Scientist: The target is a DUF2170 family protein from Pseudomonadota, possibly a single domain of it: MQSLLDQLRGLDALAGAAMGGLPVQLQPIPGSTPVVQVSIEGRDELPIFITSSDMQIICICYLWTEDEVKPERRTELLESLLDLNPSVPLSSFGRVDGRYVLTGALGRNARVEDVAREVAVLSDNAIDALDALSEFLN

The starting design is an 81-residue minibinder: RRRFRSFIERFLEEIRRSGGDSSARRRYYDFITDEFSAIIVREQIRQVLRRLAAGGSEEDEEELERLLEELEEIRERLRRQ

A model of the two together, with the target as the first chain:
Amino acid sequence: MQSLLDQLRGLDALAGAAMGGLPVQLQPIPGSTPVVQVSIEGRDELPIFITSSDMQIICICYLWTEDEVKPERRTELLESLLDLNPSVPLSSFGRVDGRYVLTGALGRNARVEDVAREVAVLSDNAIDALDALSEFLN
Amino acid sequence: RRRFRSFIERFLEEIRRSGGDSSARRRYYDFITDEFSAIIVREQIRQVLRRLAAGGSEEDEEELERLLEELEEIRERLRRQ
């Protein structure tokens, strides 16, 4: 945990600046795996989670779940996600055990400035995804 | 005008409605921890599989079995959420 917090020092100010000055708060999540929650004022429903592995820094924003998808439009949604992925900057749609996400990854030793850019872009992408794809949700 | 609520907001609302109850906070933290532990374990499994494909060792095979068991335990806990 402390190693990840040291690597992310200043992330709140840098990410906030990259989003036009939105206040950003970092909160370590208590547990055996190091995870930092990034909360952005005005986007409280879309926190971004950052963890590290031996290989990478992983940033994830949770969107919706399978049970929130209109069953009759699920295939169209999935095709739309695949079609969008090549043009979504620095992020990709995915699914983890029935939870739809936007995710991005950086090298294990990424500089905090690069993480801040990833967070800012990921947060904007999540807002855009909910606006563009809400018609497929219950 | 209704805003779409994300999956995470459900946990955050439970914490808020309960007045910050320690049980509600613990359920949220446990979920996040298990989610990311599973992601990390899946990455570790992929690394071990790559080593095994390149020749591998008995230690790699034992590690794979251990990681697969750990992943299944985590996924079972997540299903109960």

How does it sit?

Colleague: The structures and binding outcomes here are computed predictions, not observations. The binder's second helix lays Ile32 and Phe36 across the target's strands, around target Val35 and Phe49. Binder Glu35 pairs with target Arg99, and binder Arg42 and Arg75 with target Asp97. The first helix sets Ile8 against target Pro47, Phe49 and Tyr62, while the loop before it reaches target Trp64.

Scientist: With that as the parent, is F36L/R42N/Q47R/L78W a gain or a loss for binding?

Colleague: A predicted loss. Binder Leu36 no longer reaches target Phe49 and Tyr62, and Asn42 gives up the salt bridge to target Asp97. Binder Arg47 gains one with target Asp54, apparently too little compensation, while the tryptophan only grazes the target.

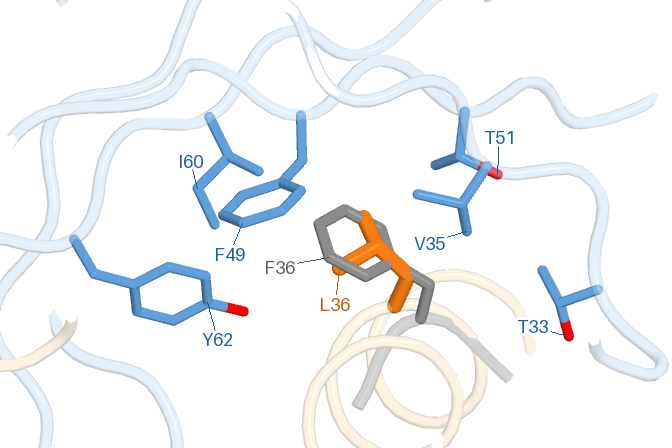
F36L beside target Phe49, Ile60 and Tyr62, with the old side chain gray, the new one orange and target residues blue. Throughout, dashed lines are the polar contacts of just the one model drawn; only those that persist from model to model count as bonds in the text.

Scientist: Is the binder improved by F7Q?

Colleague: It appears so in the prediction, and this mutant becomes the parent. Binder Phe7 lay against target Thr65 and Arg99 and made a backbone hydrogen bond with target Leu63; glutamine hardly engages. However, binder Arg5 now meets target Trp64 and hydrogen-bonds through its backbone to target Thr65. The benefit may come from the loop resettling, though it also sheds some contacts.

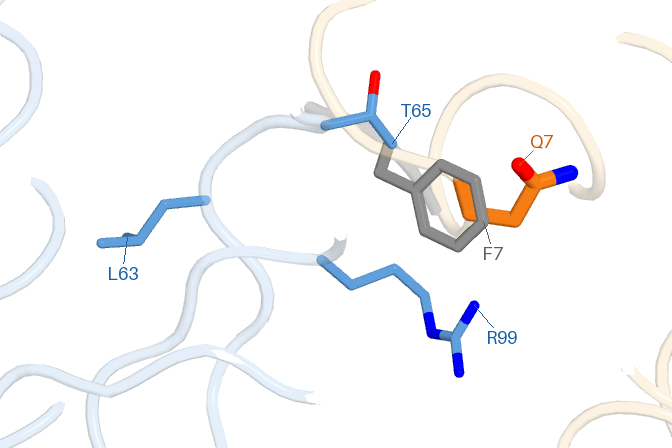
F7Q near target Leu63, Thr65 and Arg99.

Scientist: True or false: the E35Q mutant and the parent bind about equally?

Colleague: False; it is predicted to bind worse. Binder Gln35 keeps the hydrogen bond to target Tyr62 and rests against target Arg99 without the former salt bridge. That difference alone doesn't establish the cause.

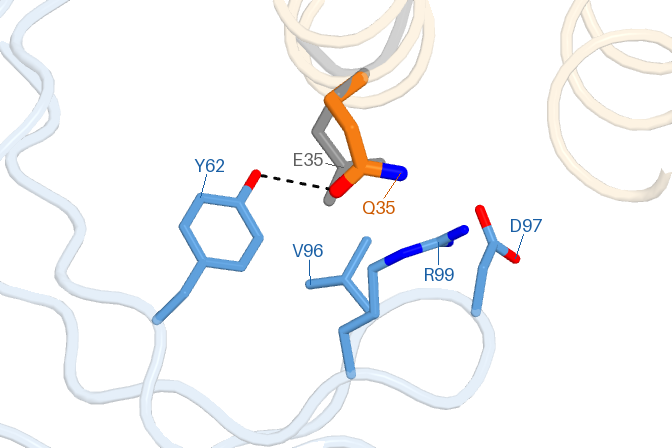
E35Q beside target Tyr62, Asp97 and Arg99.

Scientist: Is binding gained or reduced with F4P/I8V/T33Q/F36I?

Colleague: Gained, as modelled, so this is the new parent. Binder Thr33 hydrogen-bonded to the backbone of target Pro30; the longer Gln33 bonds to the backbone of target Ile29, Ser32 and Thr33. An amide, both donor and acceptor, plausibly suits that loop. Binder Val8 keeps the same partners, Ile36 retains only target Val35 and Thr51, and Pro4 stays peripheral. No single change can take the credit.

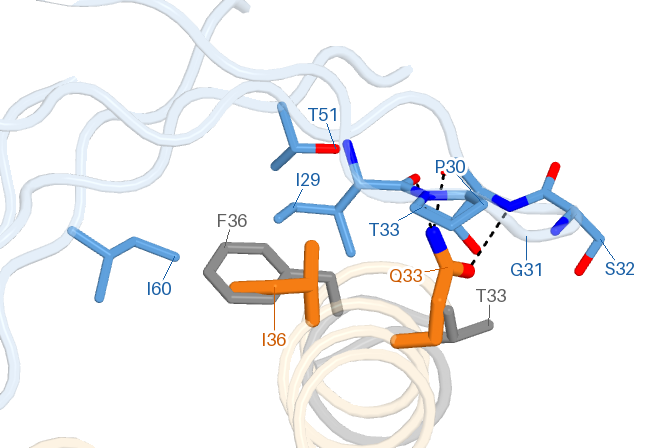
T33Q and F36I with the target's Ile29 to Thr33 loop, Thr51 and Ile60.

Scientist: Would you call E35Y/I36V/I39M/I40A a gain or a loss?

Colleague: A large predicted loss. Binder Tyr35 trades the salt bridge with target Arg99 for packing that extends to target Val96 and Val101, and binder Ala40 falls short of target Ser53. The valine keeps its predecessor's partners and the methionine reaches target Ile60, so the contacts don't readily explain so large a drop.

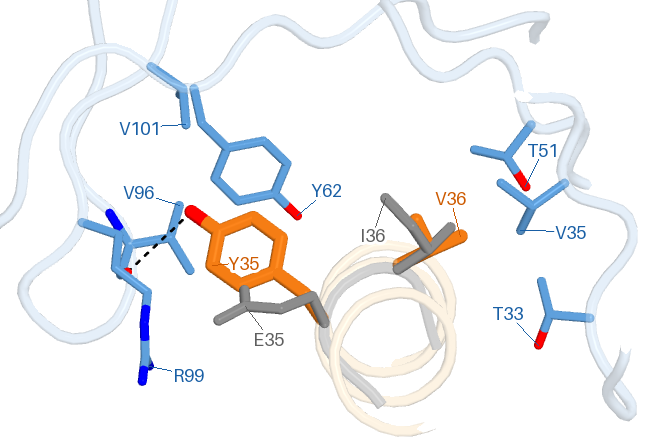
E35Y and I36V near target Val35, Tyr62, Val96 and Arg99.

Scientist: Does V8I/Y29Q/I40T/R42N improve the binder?

Colleague: It appears not; predicted binding worsens. Binder Ile8 packs as valine did, but Gln29 loses the hydrogen bond to target Gln27, the threonine leaves target Ser53, and the asparagine cannot form a salt bridge with target Asp97. Any of these losses could contribute.

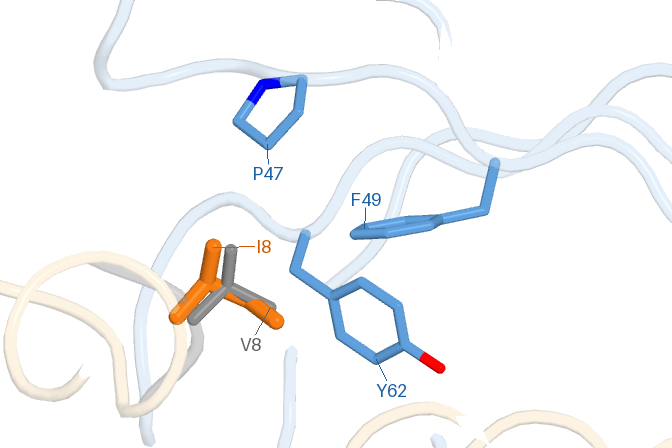
V8I against target Pro47, Phe49 and Tyr62.

Scientist: Suppose I claim that R3Q/R5P/I32V/R42G binds about as well as the parent. True or false?

Colleague: False; computed binding is weaker. Binder Arg3 and Arg5 paired with target Glu68, and binder Arg42 with target Asp97; those bridges disappear. Proline also lacks a backbone NH, which may explain the lost bonding to target Thr65. Binder Val32 still meets target Ile29 and Phe49.

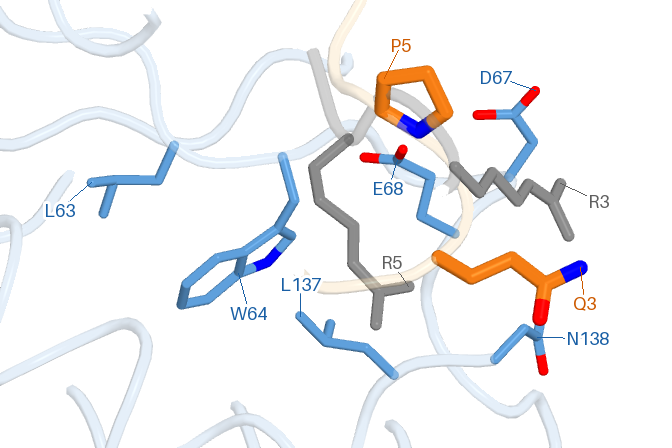
R5P and R3Q near target Trp64, Glu68 and Asn138.

Scientist: Is binding gained or reduced with Q44K?

Colleague: Neither; the prediction is unchanged, so the parent stays. Binder position 44 makes no lasting target contact with either side chain.

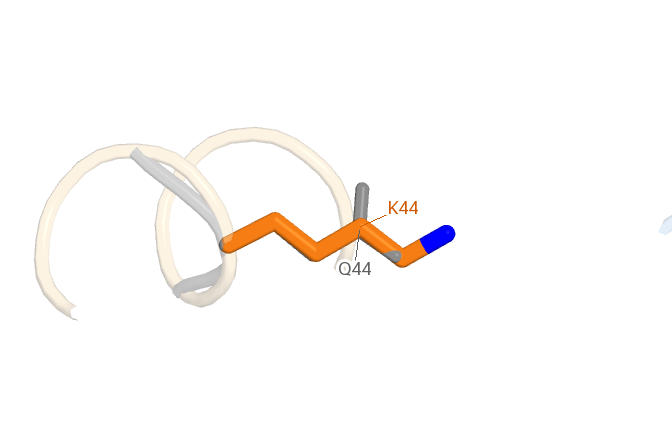
Q44K, with no target residue close enough to draw.

Scientist: In your view, is Y29M/E35Y/I36E/Q47L a gain or a loss?

Colleague: A large loss, by prediction. Binder Glu36 hydrogen-bonds to target Tyr62 but brings a charge into a mostly hydrophobic patch, where shedding water is probably costly. The hydrogen bond to target Gln27 and the salt bridge to target Arg99 go, and binder Arg5 loses contacts with target Trp64 and Thr65. New packing by the tyrosine and leucine apparently cannot offset this.

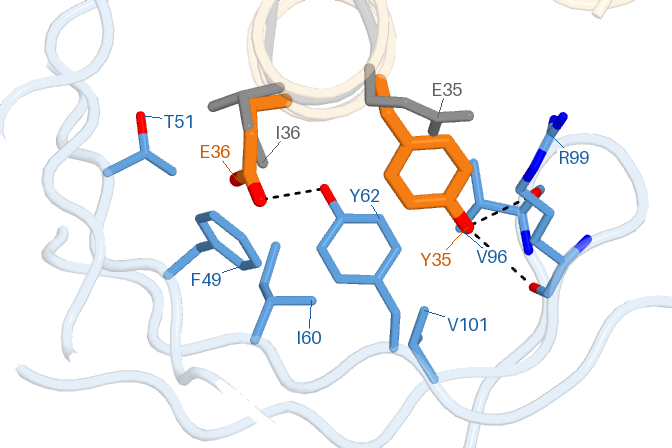
E35Y and I36E among target Phe49, Ile60, Tyr62 and Arg99.

Scientist: Is the binder improved by R80Q?

Colleague: It appears not; modelled binding stays level. Neither arginine nor glutamine steadily engages the target from this spot in the binder's third helix.

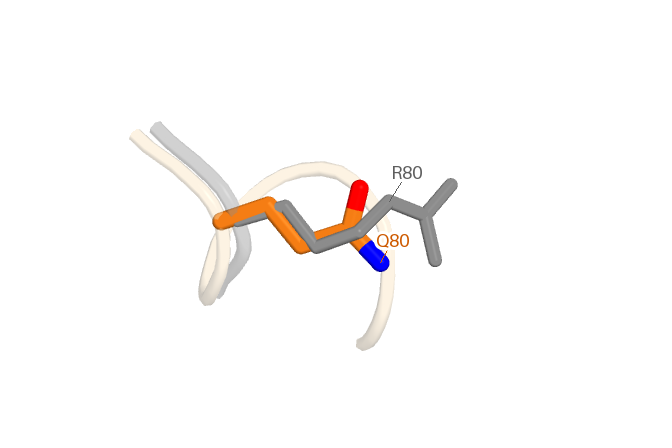
R80Q, with no target residue within drawing range.

Scientist: True or false: R1L/R5S/V8I/E35D roughly matches the parent?

Colleague: False; it is expected to bind worse. Binder Ile8 and Asp35 preserve the contacts at their positions, and Leu1 only skims the target. Binder Ser5, however, loses arginine's packing against target Trp64 and Leu137, its bonds to target Thr65 and its bridge to target Glu68. That makes the loop the likeliest cause.

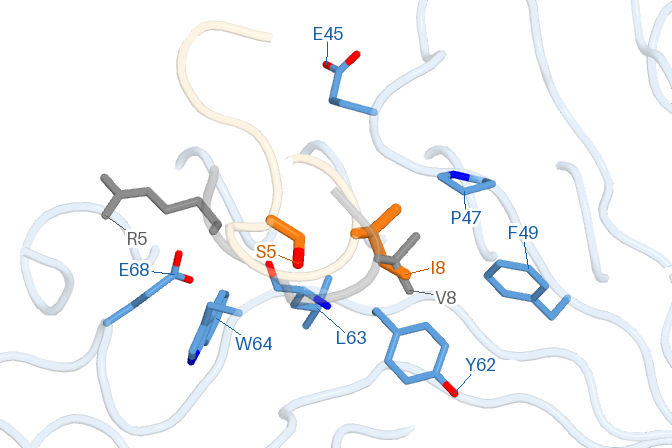
R5S and V8I near target Phe49, Tyr62, Trp64 and Glu68.

Scientist: Does R17E raise or reduce binding?

Colleague: Neither, as computed. The charge reverses, but this position in the binder's first helix has no stable partner on the target before or after.

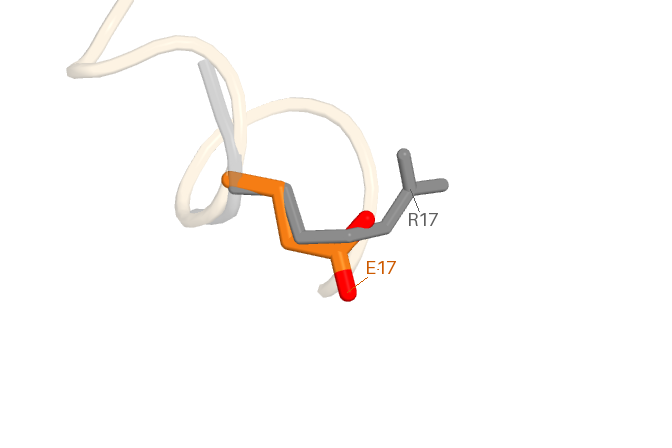
R17E, with no target residue near enough to show.

Scientist: Is E35L a gain or a loss?

Colleague: Seemingly neither; a predicted wash. Binder Leu35 still lies against target Tyr62 and Arg99, without the hydrogen bond or salt bridge. Hydrophobic packing, or a new hydrogen bond from binder Gln7 to target Arg99, may compensate. The bridge thus looks dispensable here, and lost charge is an incomplete explanation for E35Q.

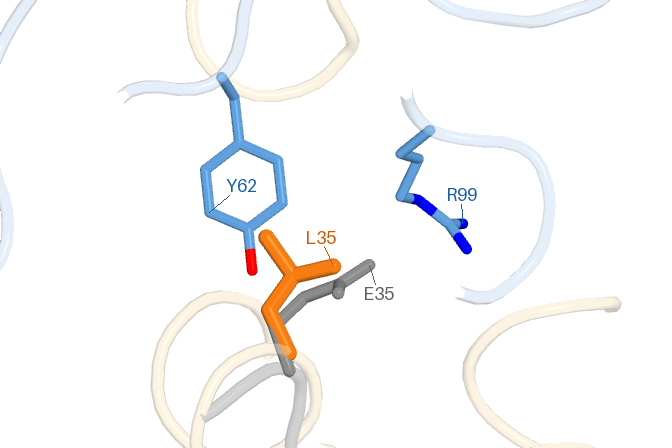
E35L beside target Tyr62 and Arg99.

Scientist: Does L12G/E35N/I40R/L78K improve on the parent?

Colleague: It appears not; predicted binding is far worse. Binder Gly12 loses leucine's contact with target Pro47 and, being flexible, may loosen the first helix. Binder Arg5 slips from target Trp64, and the asparagine swaps the salt bridge to target Arg99 for a hydrogen bond. Binder Arg40 gains contacts around target Ser52, while the lysine pairs with target Asp97 but approaches the like charge of target Arg99. These effects can't be separated.

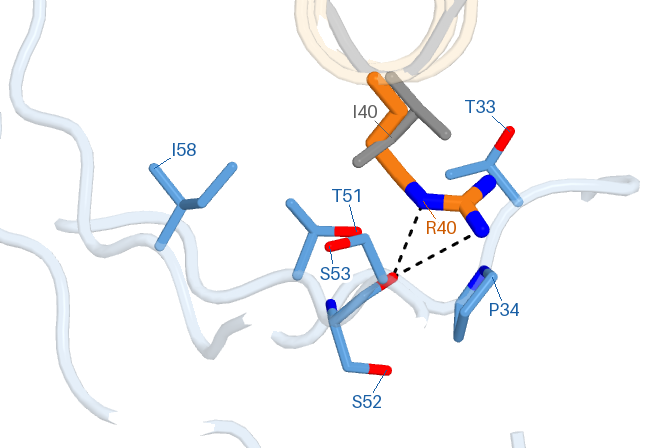
I40R near target Thr33, Thr51, Ser52 and Ser53.

Scientist: The E35D mutant and the parent bind about equally. True or false?

Colleague: True, according to the prediction. Though shorter, binder Asp35 keeps the hydrogen bond to target Tyr62 and the salt bridge to target Arg99. This supports looking to the other changes to explain R1L/R5S/V8I/E35D.

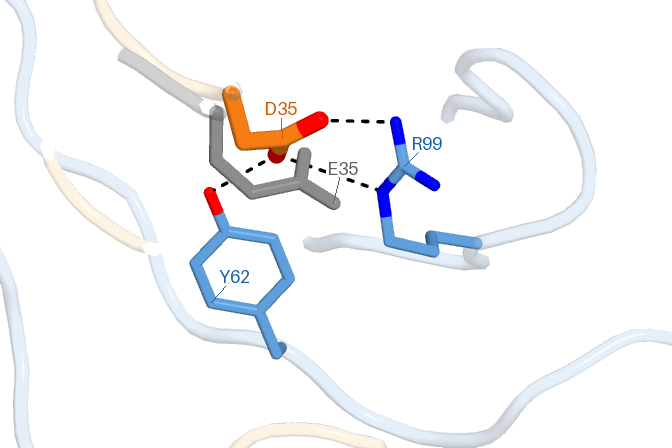
E35D beside target Tyr62 and Arg99.

Scientist: Is binding gained or reduced with R1H/R3S/E35Q/E43Q?

Colleague: Reduced, as modelled. Binder Ser3 and Gln35 forfeit salt bridges to target Glu68 and Arg99, respectively. Binder Gln43 still bonds to target Gln56 but lets go of target Ser53 and Met55, and the histidine stays unengaged. Since E35Q alone hurt an earlier parent, the other changes needn't all be harmful.

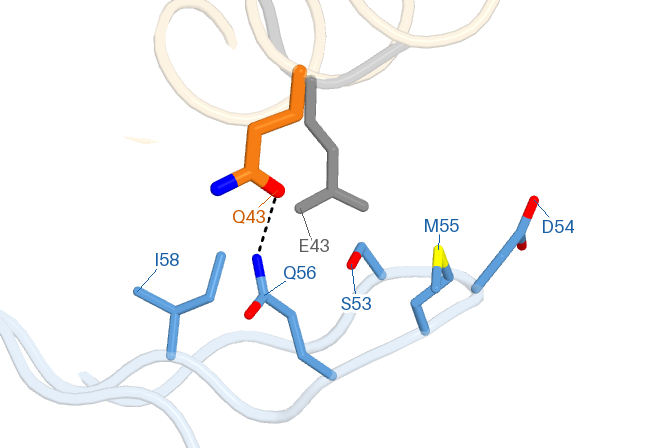
E43Q near target Ser53, Met55 and Gln56.

Scientist: Would you call I40L a gain or a loss?

Colleague: A wash, in the prediction. The binder's side chain shifts from target Ser53 to target Thr51, seemingly an even trade between hydrophobic residues of equal size.

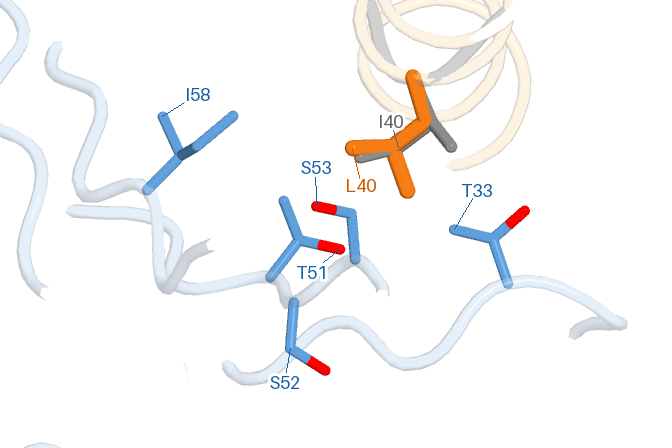
I40L near target Thr51, Ser53 and Ile58.

Scientist: Is the binder improved by Q7E/F11L/E35L/Q81F?

Colleague: It appears not; computed binding is about the same. Binder Glu7 takes over the hydrogen bond to target Tyr62 and the bridge to target Arg99, while binder Leu35 packs alongside. Binder Arg10 loses its bridge to target Glu68, and the remaining changes make little or no contact.

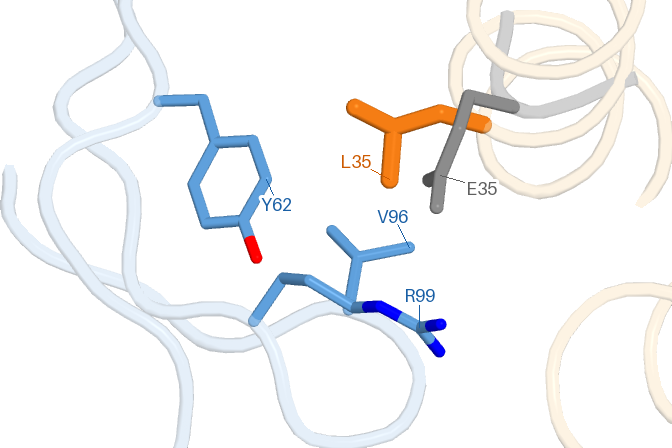
E35L with target Tyr62, Val96 and Arg99.

Scientist: True or false: I32L binds about as well as the parent?

Colleague: True, as predicted. Binder Leu32 covers target Ile29 and Phe49 as isoleucine did, suggesting that this patch tolerates different branching.

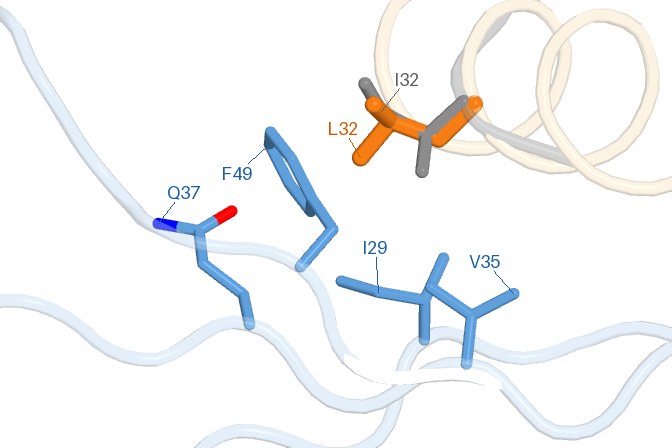
I32L among target Ile29, Val35, Gln37 and Phe49.

Scientist: Which design is best overall?

Colleague: The one carrying F7Q and F4P/I8V/T33Q/F36I. It is predicted to bind far better than the start, with a confidently modelled interface: RRRPRSQVERFLEEIRRSGGDSSARRRYYDFIQDEISAIIVREQIRQVLRRLAAGGSEEDEEELERLLEELEEIRERLRRQ

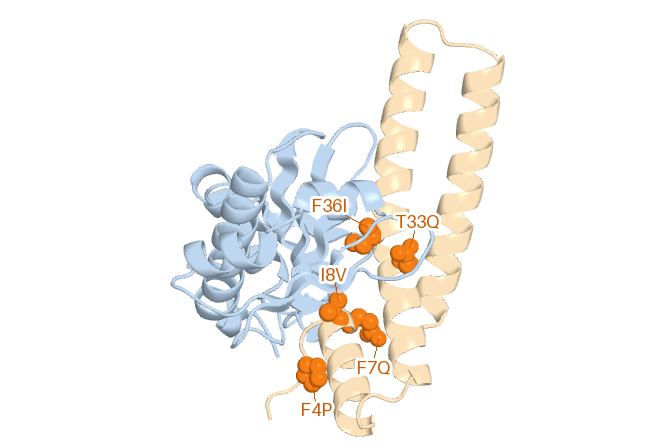
The final complex, with the target pale blue, the binder pale orange and side chains that differ from the start as orange spheres.

Scientist: What does this target want from a binder?

Colleague: The predictions favor a hydrophobic centre of modest aliphatic side chains. Binder Val8, Leu12, Ile32 and Ile36 together cover target Ile29, Val35, Pro47, Phe49, Thr51 and Tyr62, with binder Ile40 at the edge. Leucine serves equally at binder positions 32 and 40.

Around that centre they favor polar partners: binder Gln33 along the target's loop backbone, binder Tyr29 at target Gln27, and binder Glu43 at target Ser53 and Gln56. Arginines suit the acidic sites, with binder Arg3, Arg5 and Arg10 at target Glu68, and binder Arg42 and Arg75 at target Asp97. These preferences rest on contacts and grouped changes. Single changes show that glutamine is preferred to phenylalanine at binder position 7, and that position 35 accepts glutamate, aspartate or leucine, while glutamine fares worse.

The predictions argue against removing binder Arg5 or Arg42, or placing a charge at binder position 36, tyrosine at 35 or glycine at 12, though each of those changes appears only alongside others.